User: The target is probable glutathione S-transferase 7 from Caenorhabditis elegans, its GST C-terminal domain.

Target sequence: CAWEEAQVNSVADQFKDYLNEVRPYFMVKMGFAEGDLDALAKDVFLPGFKKHYGFFANFLKSAGSGYLVGDSLTFVDLLVAQHTADLLAANAALLDEFPQFKAHQEKVHSNANIKKWLETRPVTPF

Starting nanobody, numbered sequentially: QVQLQESGGGSVQAGGSLKLSCAASGRPLEYYDIGWFRQAPGQDREFVATITRTGSTNYADSVKGRFTISRDNAKNTGYLQMNSLKPEDTAVYYCAAEFSYPLFPEIEEDYWGQGTQVTVSS

Advisor: Every structure and every verdict on binding here comes from computation rather than experiment.

User: What does I34L/T52K do to the starting nanobody?

Advisor: The calculation is indifferent, so the starting design remains the template, the running best that each candidate is built on and compared with. In CDR1, L34 loses isoleucine's faint touch on target F126. In CDR2, threonine had no steady partner, while K52 lies against target R121, where repulsion between like charges may cancel the added contact.

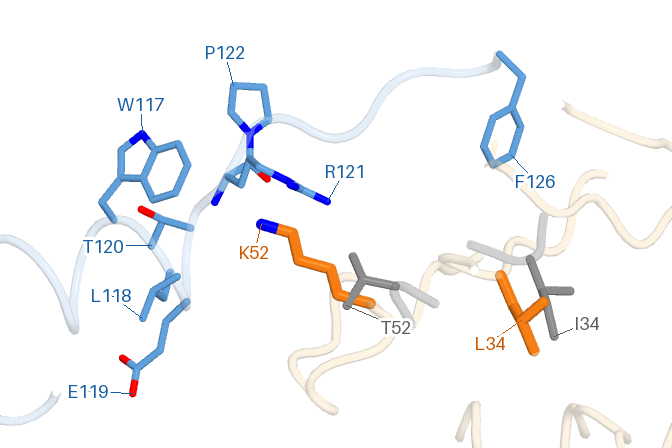
T52K/I34L near target R121 and F126, with old side chains gray, new ones orange and target residues blue. Dashes in these pictures mark polar contacts in a single prediction; the text counts only contacts that most of the models share.

User: What about G26S/R53K?

Advisor: It is strongly disfavored by the calculation, and no reliable complex emerges. In the template, G26 in CDR1 grazes target G31, and R53 in CDR2 forms a salt bridge with target D86. Losing glycine's flexibility or arginine's reach could matter, but the pair cannot separate them.

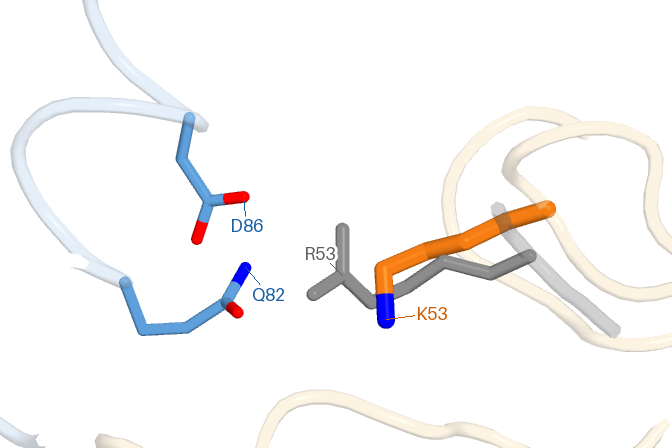
R53K beside target Q82 and D86.

User: And A96K/E98K, in CDR3?

Advisor: The calculation favors this candidate, which becomes the template. Both positions rest against target F126 before and after, so the contacts alone don't explain the gain. Lysine's long chain and positive charge may suit this aromatic residue at the end of the target chain, though neither mutation can be credited alone.

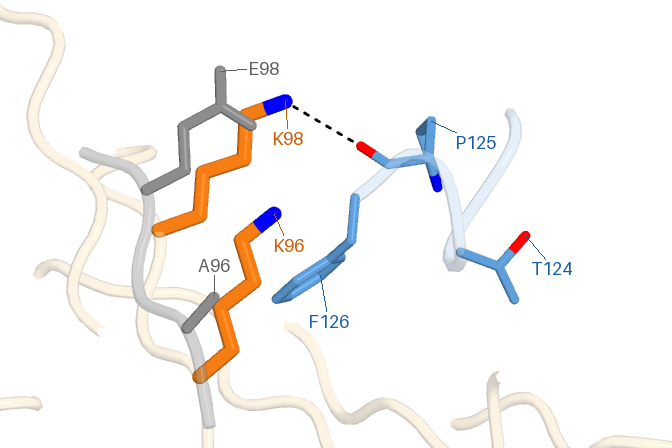
E98K/A96K near target T124, P125 and F126.

User: How does R27Y/I107V fare?

Advisor: It is heavily disfavored, leaving the binding mode uncertain. R27 in CDR1 hydrogen bonds to the backbone of target G31 and lies along target F32, which I107 in CDR3 also touches. Changing both may loosen the hold on that target loop.

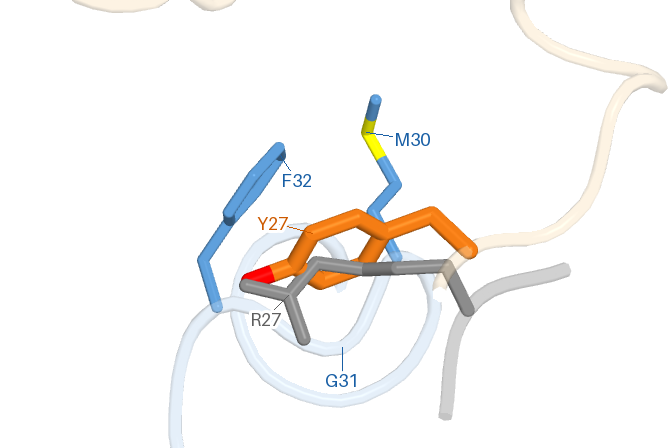
R27Y beside target M30, G31 and F32.

User: What happens with N58L?

Advisor: It is neither favored nor disfavored, and the template stays. Leucine at this CDR2 position meets target V123 and T124, just as asparagine does. The binder's framework F47 gains contact with target P125, without evident benefit.

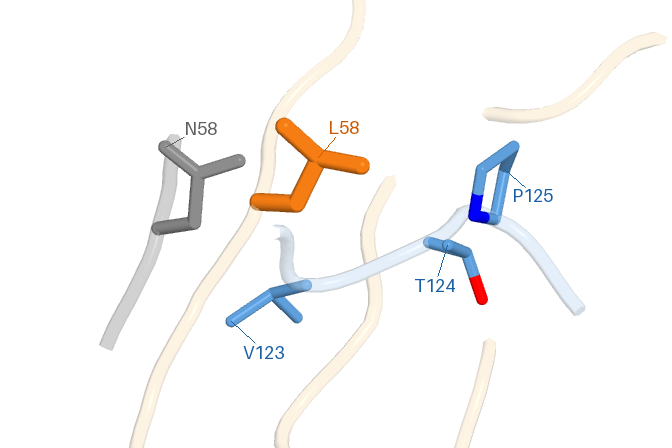
N58L beside target V123, T124 and P125.

User: And Y32Q/T57S?

Advisor: The calculation strongly disfavors it and cannot place the nanobody reliably. Binder Y32 in CDR1 only brushes target F32, and T57 in CDR2 only brushes target V123. Such light contacts don't explain the drop; these residues may help shape the binder's loops.

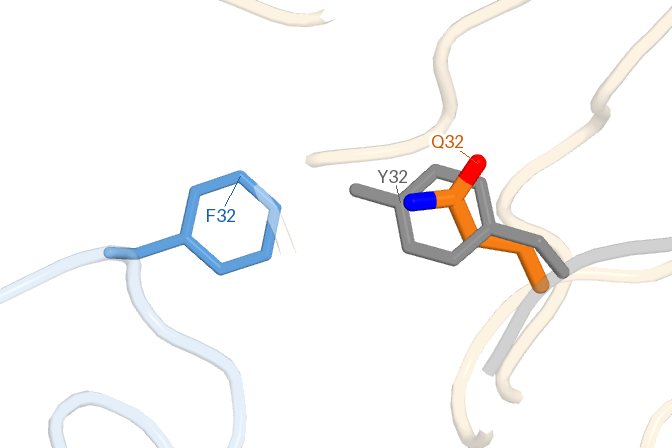
Binder mutation Y32Q beside target F32.

User: What does L103Y do?

Advisor: It is strongly favored and becomes the template. Leucine at this CDR3 position sits among target helix residues F15, L19, F26 and H83. Tyrosine gives up F26, keeps the others and reaches target Q82 and D86, hydrogen bonding to the D86 side chain and the backbone of Q82 and H83. Binder I107 also gains target M27. A ring tipped with a hydroxyl seems to suit a pocket with both nonpolar walls and polar partners.

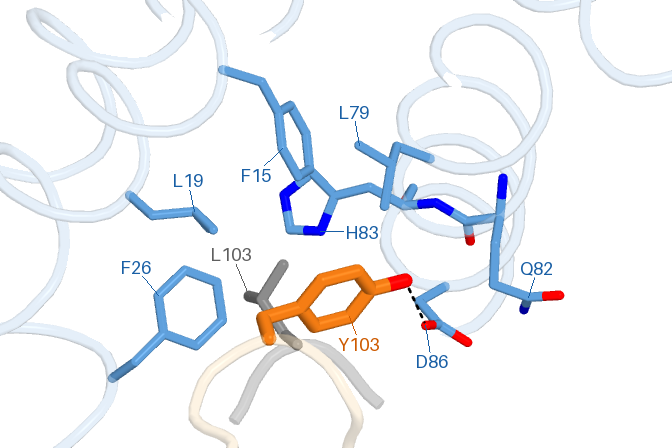
L103Y among target F15, L19, F26, Q82, H83 and D86.

User: What about Y103S?

Advisor: The calculation disfavors it. Serine touches target L19 and hydrogen bonds to target H83, but loses tyrosine's contacts with F15, Q82 and D86, while binder I107 lets go of target M27. A hydroxyl on so short a side chain apparently cannot span the pocket.

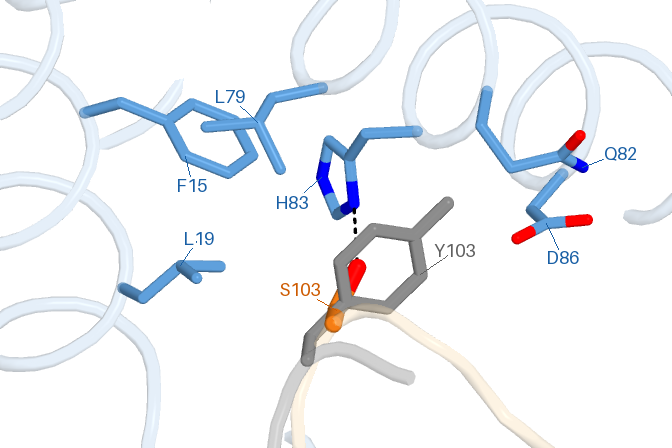
Y103S among target F15, L19, Q82, H83 and D86.

User: How about R53K/F104L?

Advisor: This pair is disfavored by a wide margin. K53 keeps the salt bridge to target D86. In CDR3, however, F104 contacts target R23, F26, M27 and M30, and leucine retains only M30. Binder P28 also loses target M30, Y101 loses target F26, and Y103 loses its hydrogen bond to the target Q82 backbone. That points toward position 104 without isolating it.

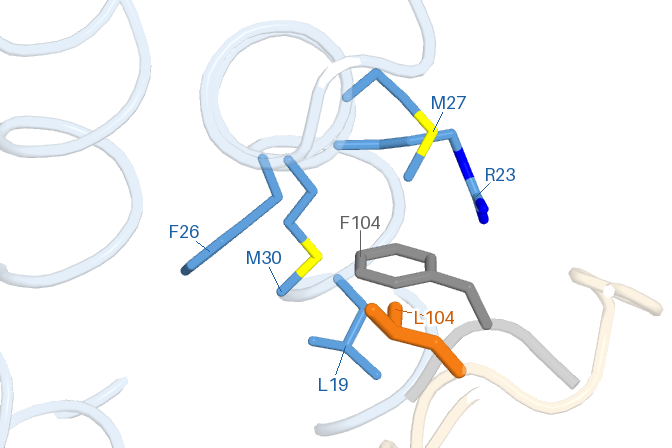
F104L facing target R23, F26, M27 and M30.

User: And F104L alone?

Advisor: It is strongly disfavored, with no dependable placement on the target. This mutation is therefore enough to cause a large drop. Leucine is hydrophobic, but probably lacks the broad, flat surface needed to cover the target helix from R23 to M30.

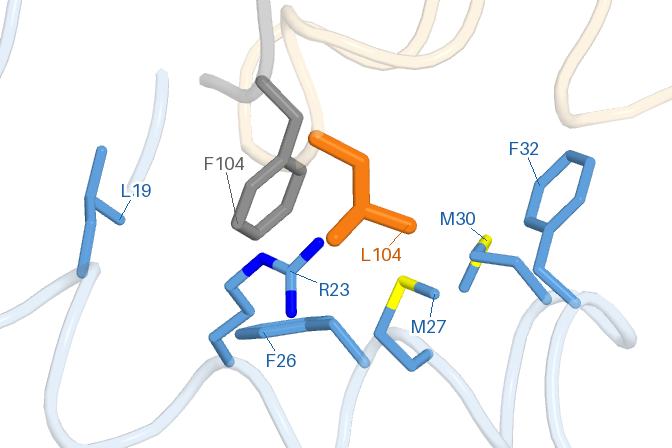
F104L near target R23, F26, M27, M30 and F32.

User: What comes of Y103N/F104E?

Advisor: The calculation heavily disfavors it, and the complex is poorly defined. Both CDR3 rings disappear. Asparagine is probably too short for the pocket between target F15 and D86, and glutamate puts a charge by the nonpolar target F26, M27 and M30.

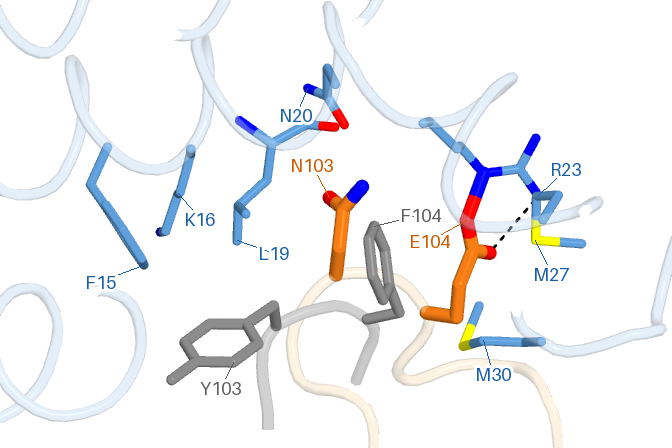
Y103N/F104E near target F15, L19, R23, M27 and M30.

User: And F104D/E106Y?

Advisor: It is strongly disfavored, and the nanobody shifts. D104 touches target L19 and takes over E106's salt bridge to target R23, but abandons F26, M27 and M30. Y106 lies against target K16 and L19. Some new contacts appear, such as binder P102 with target F26, while CDR1 loses contacts with target K29, M30 and G31. Relocating the charge does not seem to make up for the missing ring.

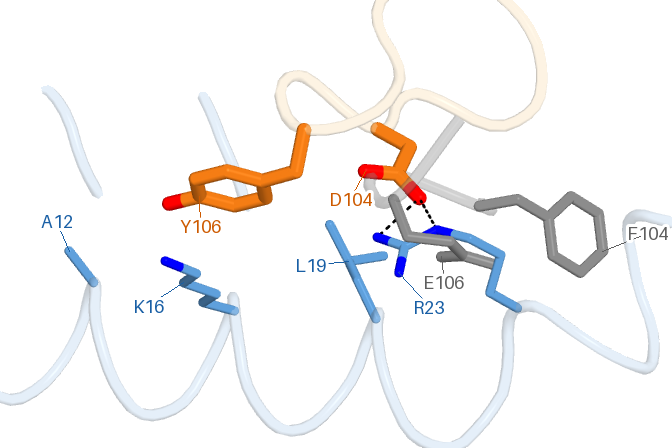
F104D/E106Y near target K16, L19 and R23, with the old binder laid onto the new pose.

User: What does Y103R give?

Advisor: A candidate strongly disfavored by the calculation, with no trustworthy binding mode. Arginine could in principle pair with target D86, but its flexible, charged side chain probably replaces tyrosine's ring poorly against target F15 and L19.

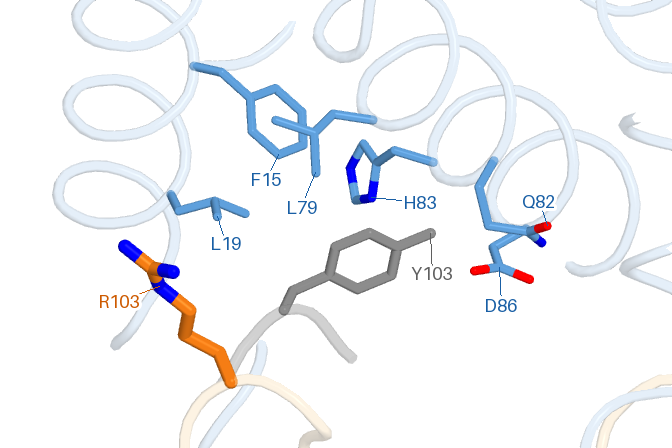
Y103R laid onto the earlier design's pose, among target F15, L19, H83 and D86.

User: How does Y31E/F99L do?

Advisor: It is sharply disfavored, and its position on the target is unresolved. Y31 in CDR1 hydrogen bonds to target K29 and leans on target M30, while F99 in CDR3 contacts target M30 and F32. Removing both rings plausibly uncovers M30, whatever attraction glutamate offers K29.

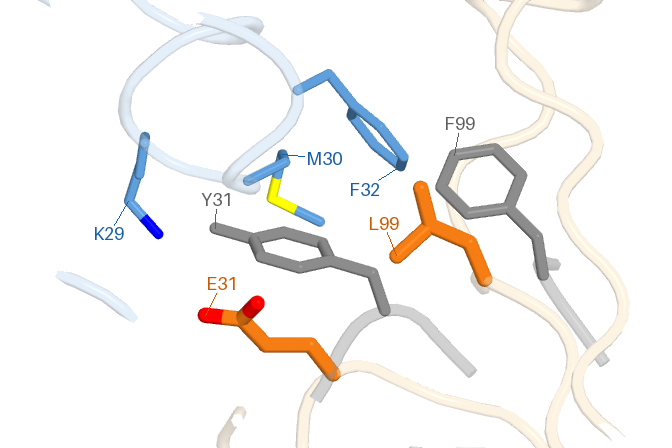
Y31E/F99L near target K29, M30 and F32.

User: And P28Q/K98F?

Advisor: The calculation strongly disfavors it and yields no convincing complex. P28 in CDR1 rests on target M30, and K98 on target F126. Glutamine may relax a loop that proline stiffens, or phenylalanine may fit poorly beside F126; either could be responsible.

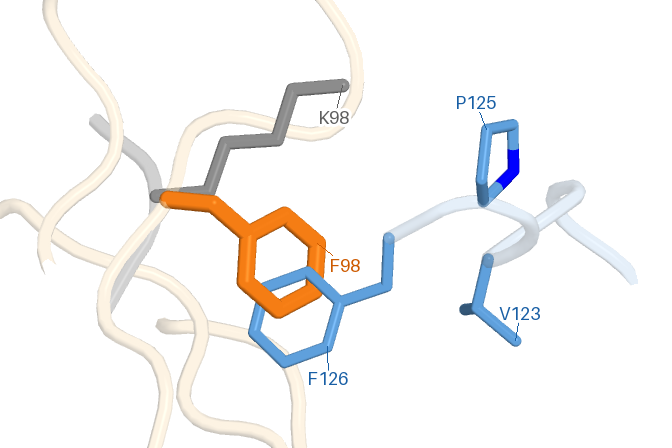
K98F laid onto the earlier design's pose, near target V123, P125 and F126.

User: What about Y103G?

Advisor: It is heavily disfavored. Tyrosine's hydrogen bonds and pocket contacts give way to a faint touch on target L19, and binder P28 loses target M30. Glycine presumably leaves the pocket empty and may loosen CDR3.

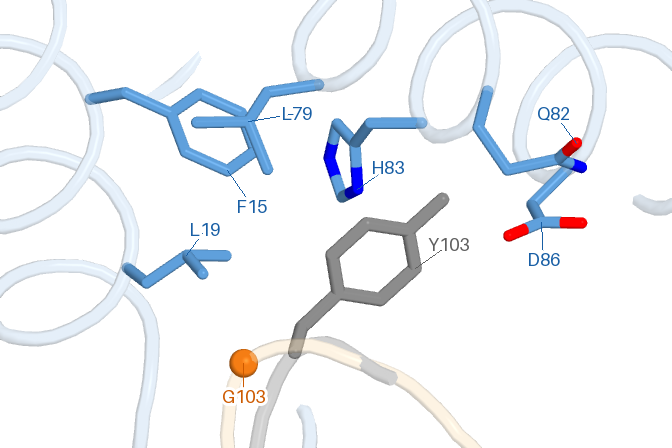
Y103G among target F15, L19, Q82, H83 and D86.

User: How does T52I/E106G turn out?

Advisor: Strongly disfavored, with no arrangement predicted reliably. T52 has no steady target partner, whereas E106 forms the salt bridge to target R23. Losing that bridge and making CDR3 more flexible is a plausible cause, though isoleucine may contribute.

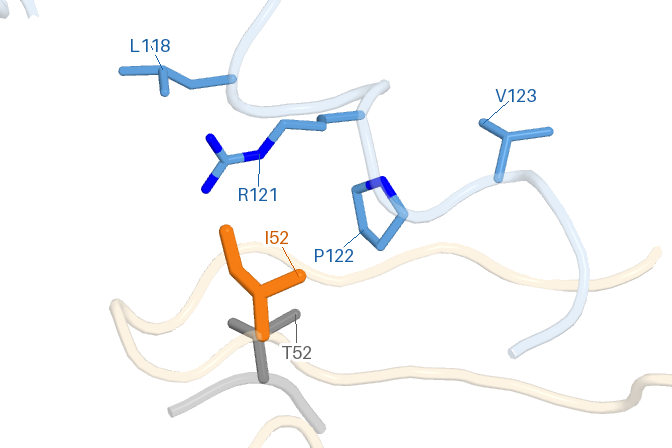
T52I near target L118, R121, P122 and V123.

User: And A97I/F104W?

Advisor: It is favored by the calculation and becomes the template. In CDR3, A97 has no steady target contact, and isoleucine just grazes target F126. W104 keeps phenylalanine's contacts with target R23, F26, M27 and M30 and adds L19, although binder R27 no longer lies against target G31. The larger ring may cover the helix better, but its effect is not separated from A97I.

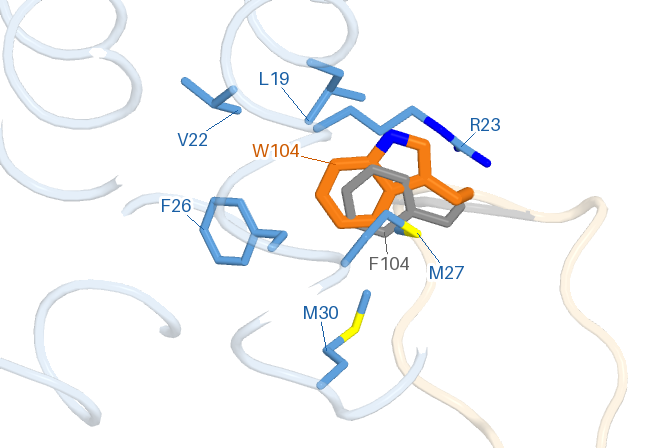
F104W against target L19, R23, F26, M27 and M30.

User: Which design is best overall, and what does this target want?

Advisor: The best carries A96K/A97I/E98K/L103Y/F104W. The calculation strongly favors it over the start and predicts its interface with confidence.

Final sequence: QVQLQESGGGSVQAGGSLKLSCAASGRPLEYYDIGWFRQAPGQDREFVATITRTGSTNYADSVKGRFTISRDNAKNTGYLQMNSLKPEDTAVYYCKIKFSYPYWPEIEEDYWGQGTQVTVSS

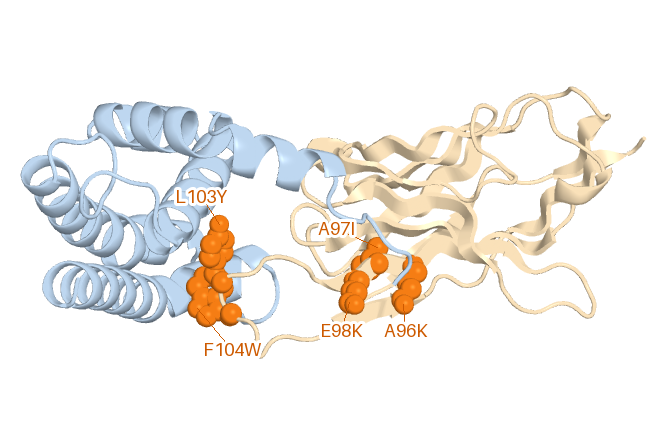
The final complex, with the target pale blue, the binder pale orange and side chains that differ from the start as orange spheres.

The predictions favor two neighboring aromatics in CDR3. Binder position 103 does best with tyrosine, which contacts target F15 and L19 while hydrogen bonding to Q82, H83 and D86. Position 104 wants a broad ring, phenylalanine or tryptophan, across target R23, F26, M27 and M30.

Around them, the favored designs keep binder P28, Y31, F99, Y101 and I107 on the nonpolar patch around target M30 and F32, with R27 bonded to the target G31 backbone. Salt bridges join binder E30, R53 and E106 to target K29, D86 and R23, though their individual worth is untested. Lysines at binder 96 and 98 are favored as a pair beside target F126, while position 58 accepts asparagine or leucine.

The predictions argue against serine, glycine or arginine at 103 and leucine at 104. Acidic residues at 104 and the loss of CDR1's aromatics also look unpromising, although those appear only alongside other mutations.